The target was universal stress protein Sll1654 from Synechocystis sp. The site centred on a strand near its C-terminus, flanked by helices and loops that offered largely hydrophobic surfaces.

Target sequence: MSINCWRSPNRAIGKSSGGVIMFKTILFPLDRSREARDAAQMVADLVKIHQSQLILLSVVEKNPPGQDHEAHGMDSPEAVAKLLEAAQAVFSQQGIATKTIEREGMASFTICDVADEVNADLIVMGCRGLGLTTEGVAESVTARVINLSPCPVLVVP

The starting design, an 88-residue minibinder: GLEPRVLDEGEVREELEEAERDPDELLLMISPRDPEGPRRYVLPARIESLRGEDGVSEEEYLERLRELMAEIARLWEAWRAAARRAAQ

Here is the predicted structure of the unmutated complex.
Amino acid sequence: MSINCWRSPNRAIGKSSGGVIMFKTILFPLDRSREARDAAQMVADLVKIHQSQLILLSVVEKNPPGQDHEAHGMDSPEAVAKLLEAAQAVFSQQGIATKTIEREGMASFTICDVADEVNADLIVMGCRGLGLTTEGVAESVTARVINLSPCPVLVVP
Amino acid sequence: GLEPRVLDEGEVREELEEAERDPDELLLMISPRDPEGPRRYVLPARIESLRGEDGVSEEEYLERLRELMAEIARLWEAWRAAARRAAQ
Repeated sequence: MSINCWRSPNRAIGKSSGGVIMFKTILFPLDRSREARDAAQMVADLVKIHQSQLILLSVVEKNPPGQDHEAHGMDSPEAVAKLLEAAQAVFSQQGIATKTIEREGMASFTICDVADEVNADLIVMGCRGLGLTTEGVAESVTARVINLSPCPVLVVP
Repeated sequence: GLEPRVLDEGEVREELEEAERDPDELLLMISPRDPEGPRRYVLPARIESLRGEDGVSEEEYLERLRELMAEIARLWEAWRAAARRAAQ
């Protein structure tokens, strides 16, 4: 299967391109944040360029510390399932097949565990990852994923 | 341009906070597998340079993105080579 959406037969690849096979498996952890929604198109573009396998991950986090904080749409299996279904539809409309994974646990550890399980070549996340977190470095999911990740993390604004 | 830096965990947090205030900046964060501790570097890129406000074609945008990712892959490989040398 060739990468038709990004290649031009008459461009810098004016001969058979030995293009590097990069980013074969992309892991996209999701939450309900505007940040994650805005990143989805960048993910789609990356998949088109590299013909990547795209894996959508959502993590159910139960009762985060500090009960004064609102749930960010990740505190029930029903919310997670609905999020994944909506995300799959967005990618499907662009001709992109997805595999979904739903897990329960601490988001940062779970994201990195899944990245190892699926041999992810790239994780794509927003600056704070998985929505609003409490202040402090210890509670920033994206910062913790970067610290633990077995592969590069692309942070999208 | 794309000049990688080695960051500790506090500096990574600061870069994420700064990037949050700049909606045009992509960051690539790499966690080197250094037995003496994690090291990271930042590879900022500008979304504006990819899309252009006045209508680069979708084909041109994707080509620019592909070139950016290829540069990132080259820097990732260079970083890995440097990390192996430092571990000797």

Every structure and binding verdict here came from computation rather than experiment.

At the start, binder L27 and M29 paired their backbones with target V155 and V153. The binder's first helix lay against target A143 and I146, and its third against target M42, L46 and I49. Each step made replacements in the working design, the best found up to then.

## Step 1: Y61R+R66Y

In the binder's third helix, Y61 hydrogen-bonded to target D45, and R66 rested on target I49. The Y61R+R66Y variant, set against the starting design, was predicted to be an equivalent binder and was not kept. R61 only grazed D45 despite their opposite charges, while Y66 retained I49 and reached target S8 and M22. Loss and gain may have cancelled.

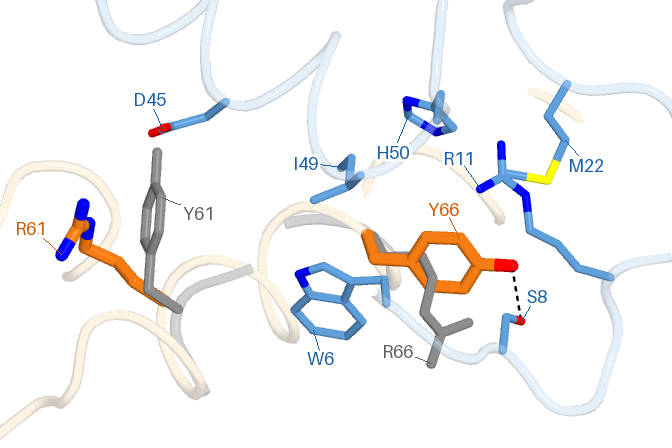
R66Y+Y61R near target S8, M22, D45 and I49, with old side chains gray, new ones orange and target residues blue. Throughout, dashed lines are the polar contacts of just the one model drawn; only those that persist from model to model count as bonds in the text.

## Step 2: E67R

Binder E67, in the same helix, had no lasting target contact. The verdict on E67R was slightly better predicted binding, and it entered the working design. R67 made no lasting contact either, although binder I72 now touched target P152. The contacts offered no direct explanation.

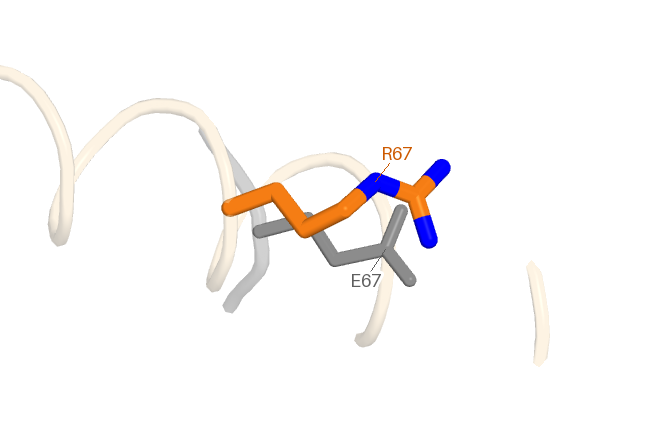
E67R, with no target residue near enough to be drawn.

## Step 3: R13E+S31R+I47Y

Binder R13, in the first helix, had no stable partner, loop residue S31 hydrogen-bonded to the backbone of target I146, and I47, in the second helix, touched target P157. With R13E+S31R+I47Y, the modelled association seemed to deteriorate, and the set was dropped. E13 and R31 bonded to the backbones of target S140 and N147, respectively, and Y47 lay on target M42. Both position 31 and binder V12 lost I146, a possible cost, though no replacement was isolated.

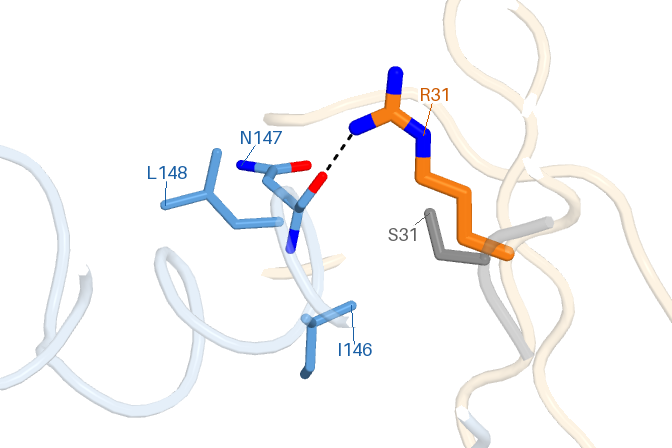
S31R beside target I146, N147 and L148.

## Step 4: E17R+M29V

Binder E17, in the first helix, lacked a steady contact, while strand residue M29 touched target I146 and paired with V153. Set against the working design, E17R+M29V was a stronger predicted binder, and both replacements were carried forward. V29 preserved the methionine's contacts, and R17 merely brushed target A138. Valine's preference for strands or the charge reversal might have helped, but the contacts did not settle it.

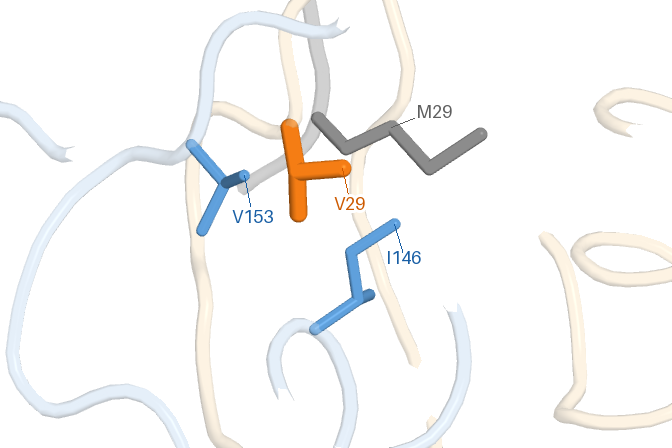
M29V with target I146 and V153.

## Step 5: R13E

Binder R13 now skimmed target A138 and E139. R13E alone came out binding about the same in the prediction, so arginine stayed. E13 lay against target V137 and A138. Tolerance of either charge suggested that this replacement was not, by itself, the trouble in step 3.

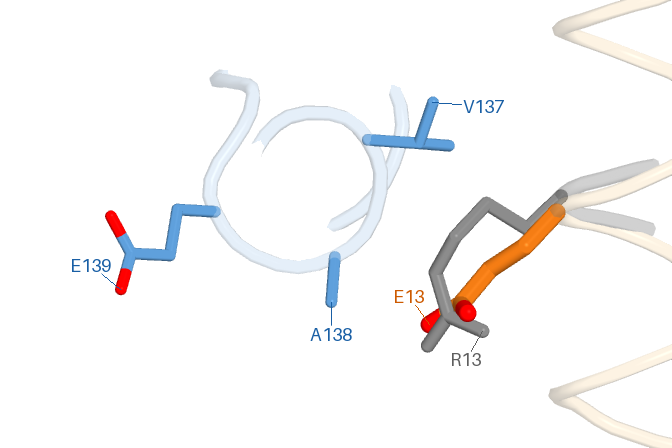
R13E near target V137, A138 and E139.

## Step 6: L16M+P32I+R33L

Binder L16, in the first helix, sat among target A143, I146 and V155. In the binder's loop, P32 grazed target S149 and R33 had no steady partner. With L16M+P32I+R33L, the computed association seemed to weaken, and none was retained. M16 added target L130 and T142, and neither loop residue engaged. The binder shifted, its L26 and L27 losing their packing against target L154 and V155. That loosening may have outweighed methionine's longer reach.

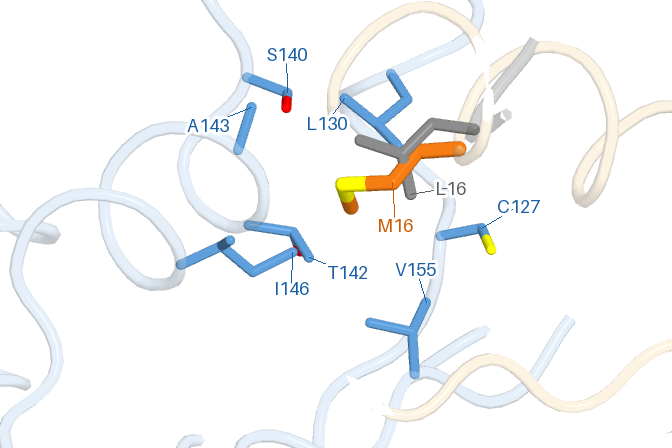
L16M among target L130, T142, A143, I146 and V155.

## Step 7: R13E+E20G

Binder R13 lightly touched target A138 and E139, and E20, further along the helix, leaned on target R128. The R13E+E20G variant was predicted to be a weaker binder than the working design and was discarded. E13 met target V137, G20 lost R128, and the binder moved, separating its V12 from target I146. Since R13E alone had been neutral, glycine was the likelier cause, perhaps through lost packing and a less stable helix.

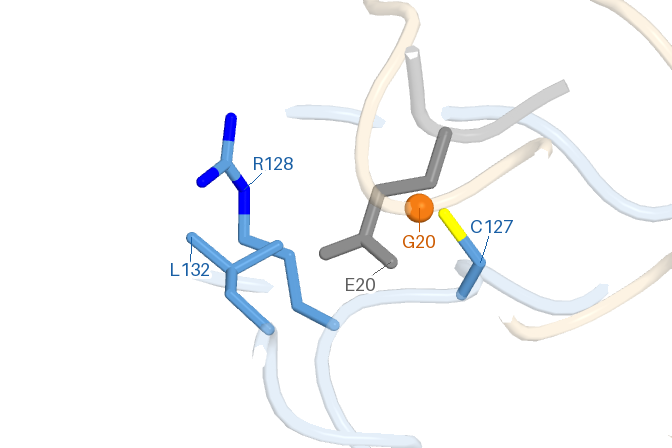
E20G near target C127, R128 and L132.

## Step 8: P32S+I47Y+W76M

Binder P32 brushed target S149, I47 touched target P157, and W76, in the third helix, lay on target P152. The forecast for P32S+I47Y+W76M was far worse binding, so the working design stood. In a shifted pose, S32 bonded to the backbone of target W6, Y47 touched target M42 and P157, and M76 left P152 for target F23. Aromatic rings stack well on proline, so losing tryptophan plausibly hurt, though the other replacements could also have contributed.

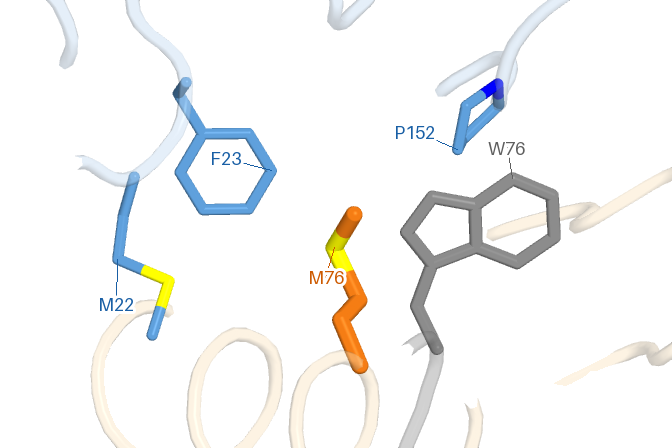
W76M with target M22, F23 and P152.

## Step 9: L28M+R84Y

Binder strand residue L28 rested on target L154, while R84, late in the third helix, had no regular contact. With L28M+R84Y, the predicted association probably deteriorated, and the pair was left behind. M28 added target L122 and Y84 found target P9, but the pose changed and binder L26 lost L154. The added contacts may have come at the expense of the strand's fit.

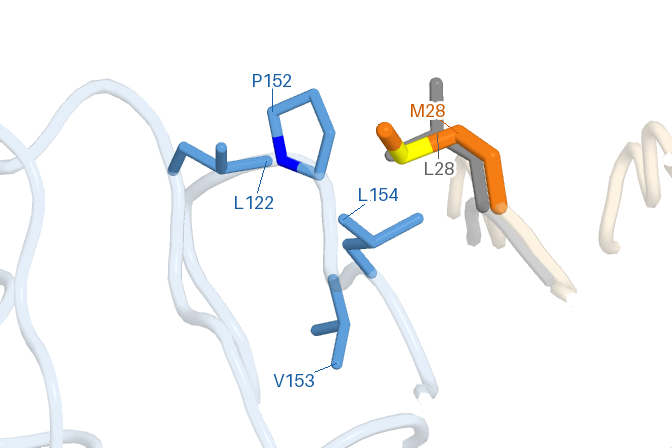
L28M beside target L122, P152, V153 and L154.

## Step 10: V29F+A70E

Binder V29 touched target I146 and paired with V153, while A70, in the third helix, had no steady partner. Set against the working design, V29F+A70E was an equivalent binder in the model and was not adopted. F29 kept those contacts and reached target V155, while binder L27 lost its packing there. E70 touched target M22. Position 29 apparently accepted a larger hydrophobic group, perhaps just trading contacts with its neighbour.

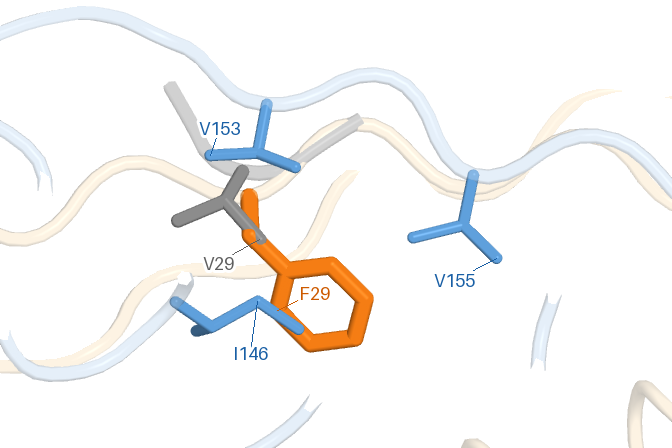
V29F with target I146, V153 and V155.

## Step 11: L27V

Binder L27 met target V155 through both backbone pairing and packing. For L27V, the prediction was worse binding, and leucine remained. V27 held the hydrogen bond but lost the packing, and binder L26 and I47 lost target L154 and P157, respectively. Valine was presumably too short here, however well it suits strands.

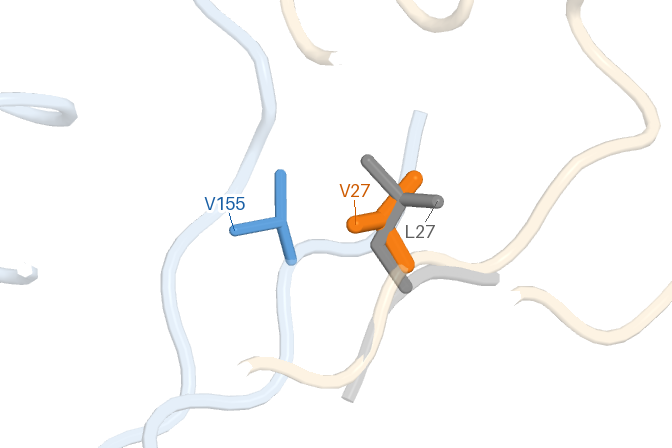
L27V opposite target V155.

## Step 12: L62R

Binder L62, in the third helix, lay across target D45 and I49. With L62R, the modelled association probably weakened, and the replacement was set aside. R62 kept I49 and formed a salt bridge with D45, but also approached target K48. Repulsion from that lysine may have outweighed the new ion pair.

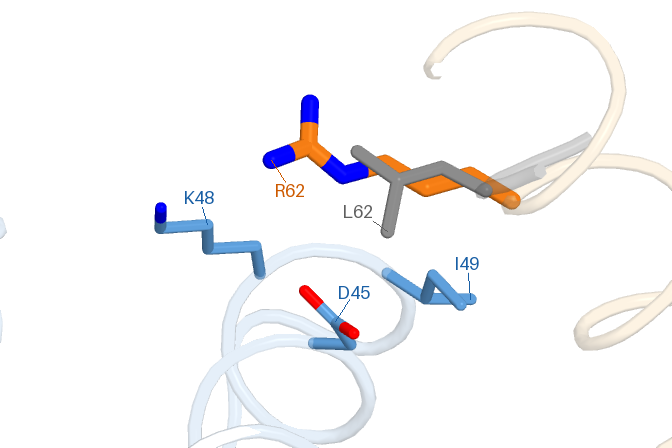
L62R near target D45, K48 and I49.

## Step 13: L27V+L28R+W76Y

Binder L27 paired with target V155, L28 touched target L154, and W76 covered target P152. The L27V+L28R+W76Y variant was computed to be a weaker binder than the working design and was not kept. Y76 retained P152 and added target I13. The pose shifted, with R28 taking over the backbone bond to V155 and V27 moving onto L154. This suggested a slip in strand register, possibly to avoid burying arginine, although L27V had already been unfavorable alone.

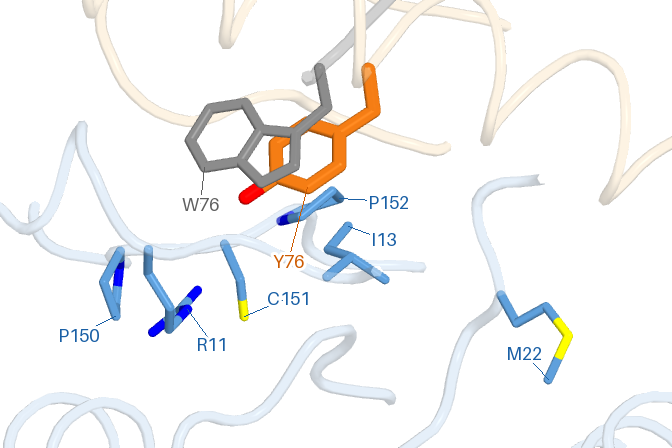
W76Y near target I13, P150, C151 and P152.

## Step 14: R33N+P38Q+A73W

Binder loop residues R33 and P38 had no lasting contacts, while A73, in the third helix, touched target M22 and F23. R33N+P38Q+A73W came out with better predicted binding and became the working design. W73 kept alanine's partners and extended to target D121, while N33 and Q38 stayed unengaged. Fuller coverage by the large ring was a plausible reason, but effects of the loop replacements could not be excluded.

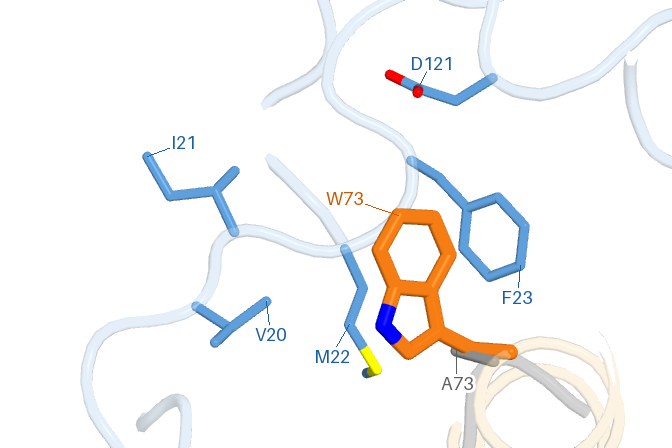
A73W, with the old binder laid onto the new pose, near target M22, F23 and D121.

## Step 15: R13T+E20Y+E25K

Binder R13 grazed target E139, E20 formed a salt bridge with target R128, and strand residue E25 skimmed target V155 and P157. With R13T+E20Y+E25K, the predicted association seemed to improve slightly, and all three were kept. T13 touched target A138, K25 remained marginal, and Y20 spread over target R128, L132, T133 and T134. Broader packing may have repaid the lost salt bridge, though tyrosine was never tried alone.

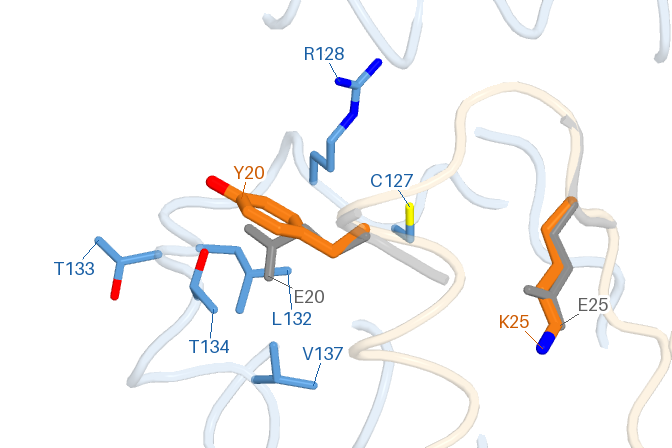
E20Y+E25K, with target R128, L132, T133 and T134.

## The resulting design

The best design overall carried R13T+E17R+E20Y+E25K+M29V+R33N+P38Q+E67R+A73W. It had a confidently modelled interface and was predicted to bind far better than the start.

Its sequence: GLEPRVLDEGEVTEELREAYRDPDKLLLVISPNDPEGQRRYVLPARIESLRGEDGVSEEEYLERLRRLMAEIWRLWEAWRAAARRAAQ

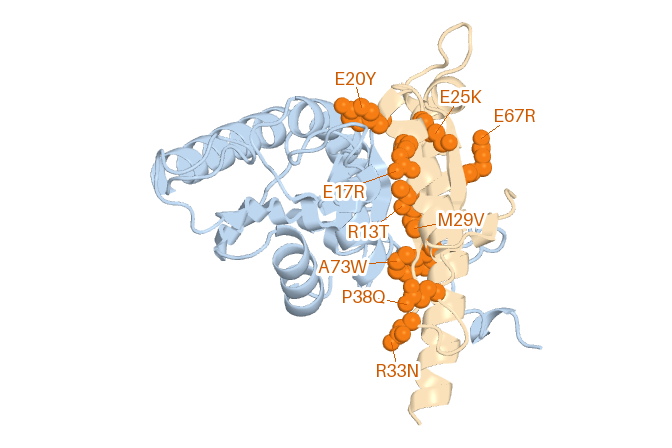
The whole final complex, with the target pale blue, the binder pale orange and side chains that differ from the start as orange spheres.

The predictions favored a hydrophobic binder strand at positions 26 to 30, paired with target V153 and V155. Position 27 needed leucine's reach, and 28 was best left as leucine, whereas 29 accommodated several hydrophobic sizes. On the flanks, the favored designs kept binder V12 and L16 against target I146, I47 on target P157, and L62, L65 and M69 along the target helix bearing L46 and I49.

Aromatic side chains appeared to suit the rim: binder W76 on target P152, W73 on target M22 and F23, and Y20 on the target's R128 loop, although that evidence came from combined replacements. Binder position 13 tolerated either charge. The predictions argued against shortening L27 and, less firmly, against glycine at 20 or arginine at 28 or 62. New peripheral contacts brought no predicted gain when the central strand lost its packing on target L154 or V155.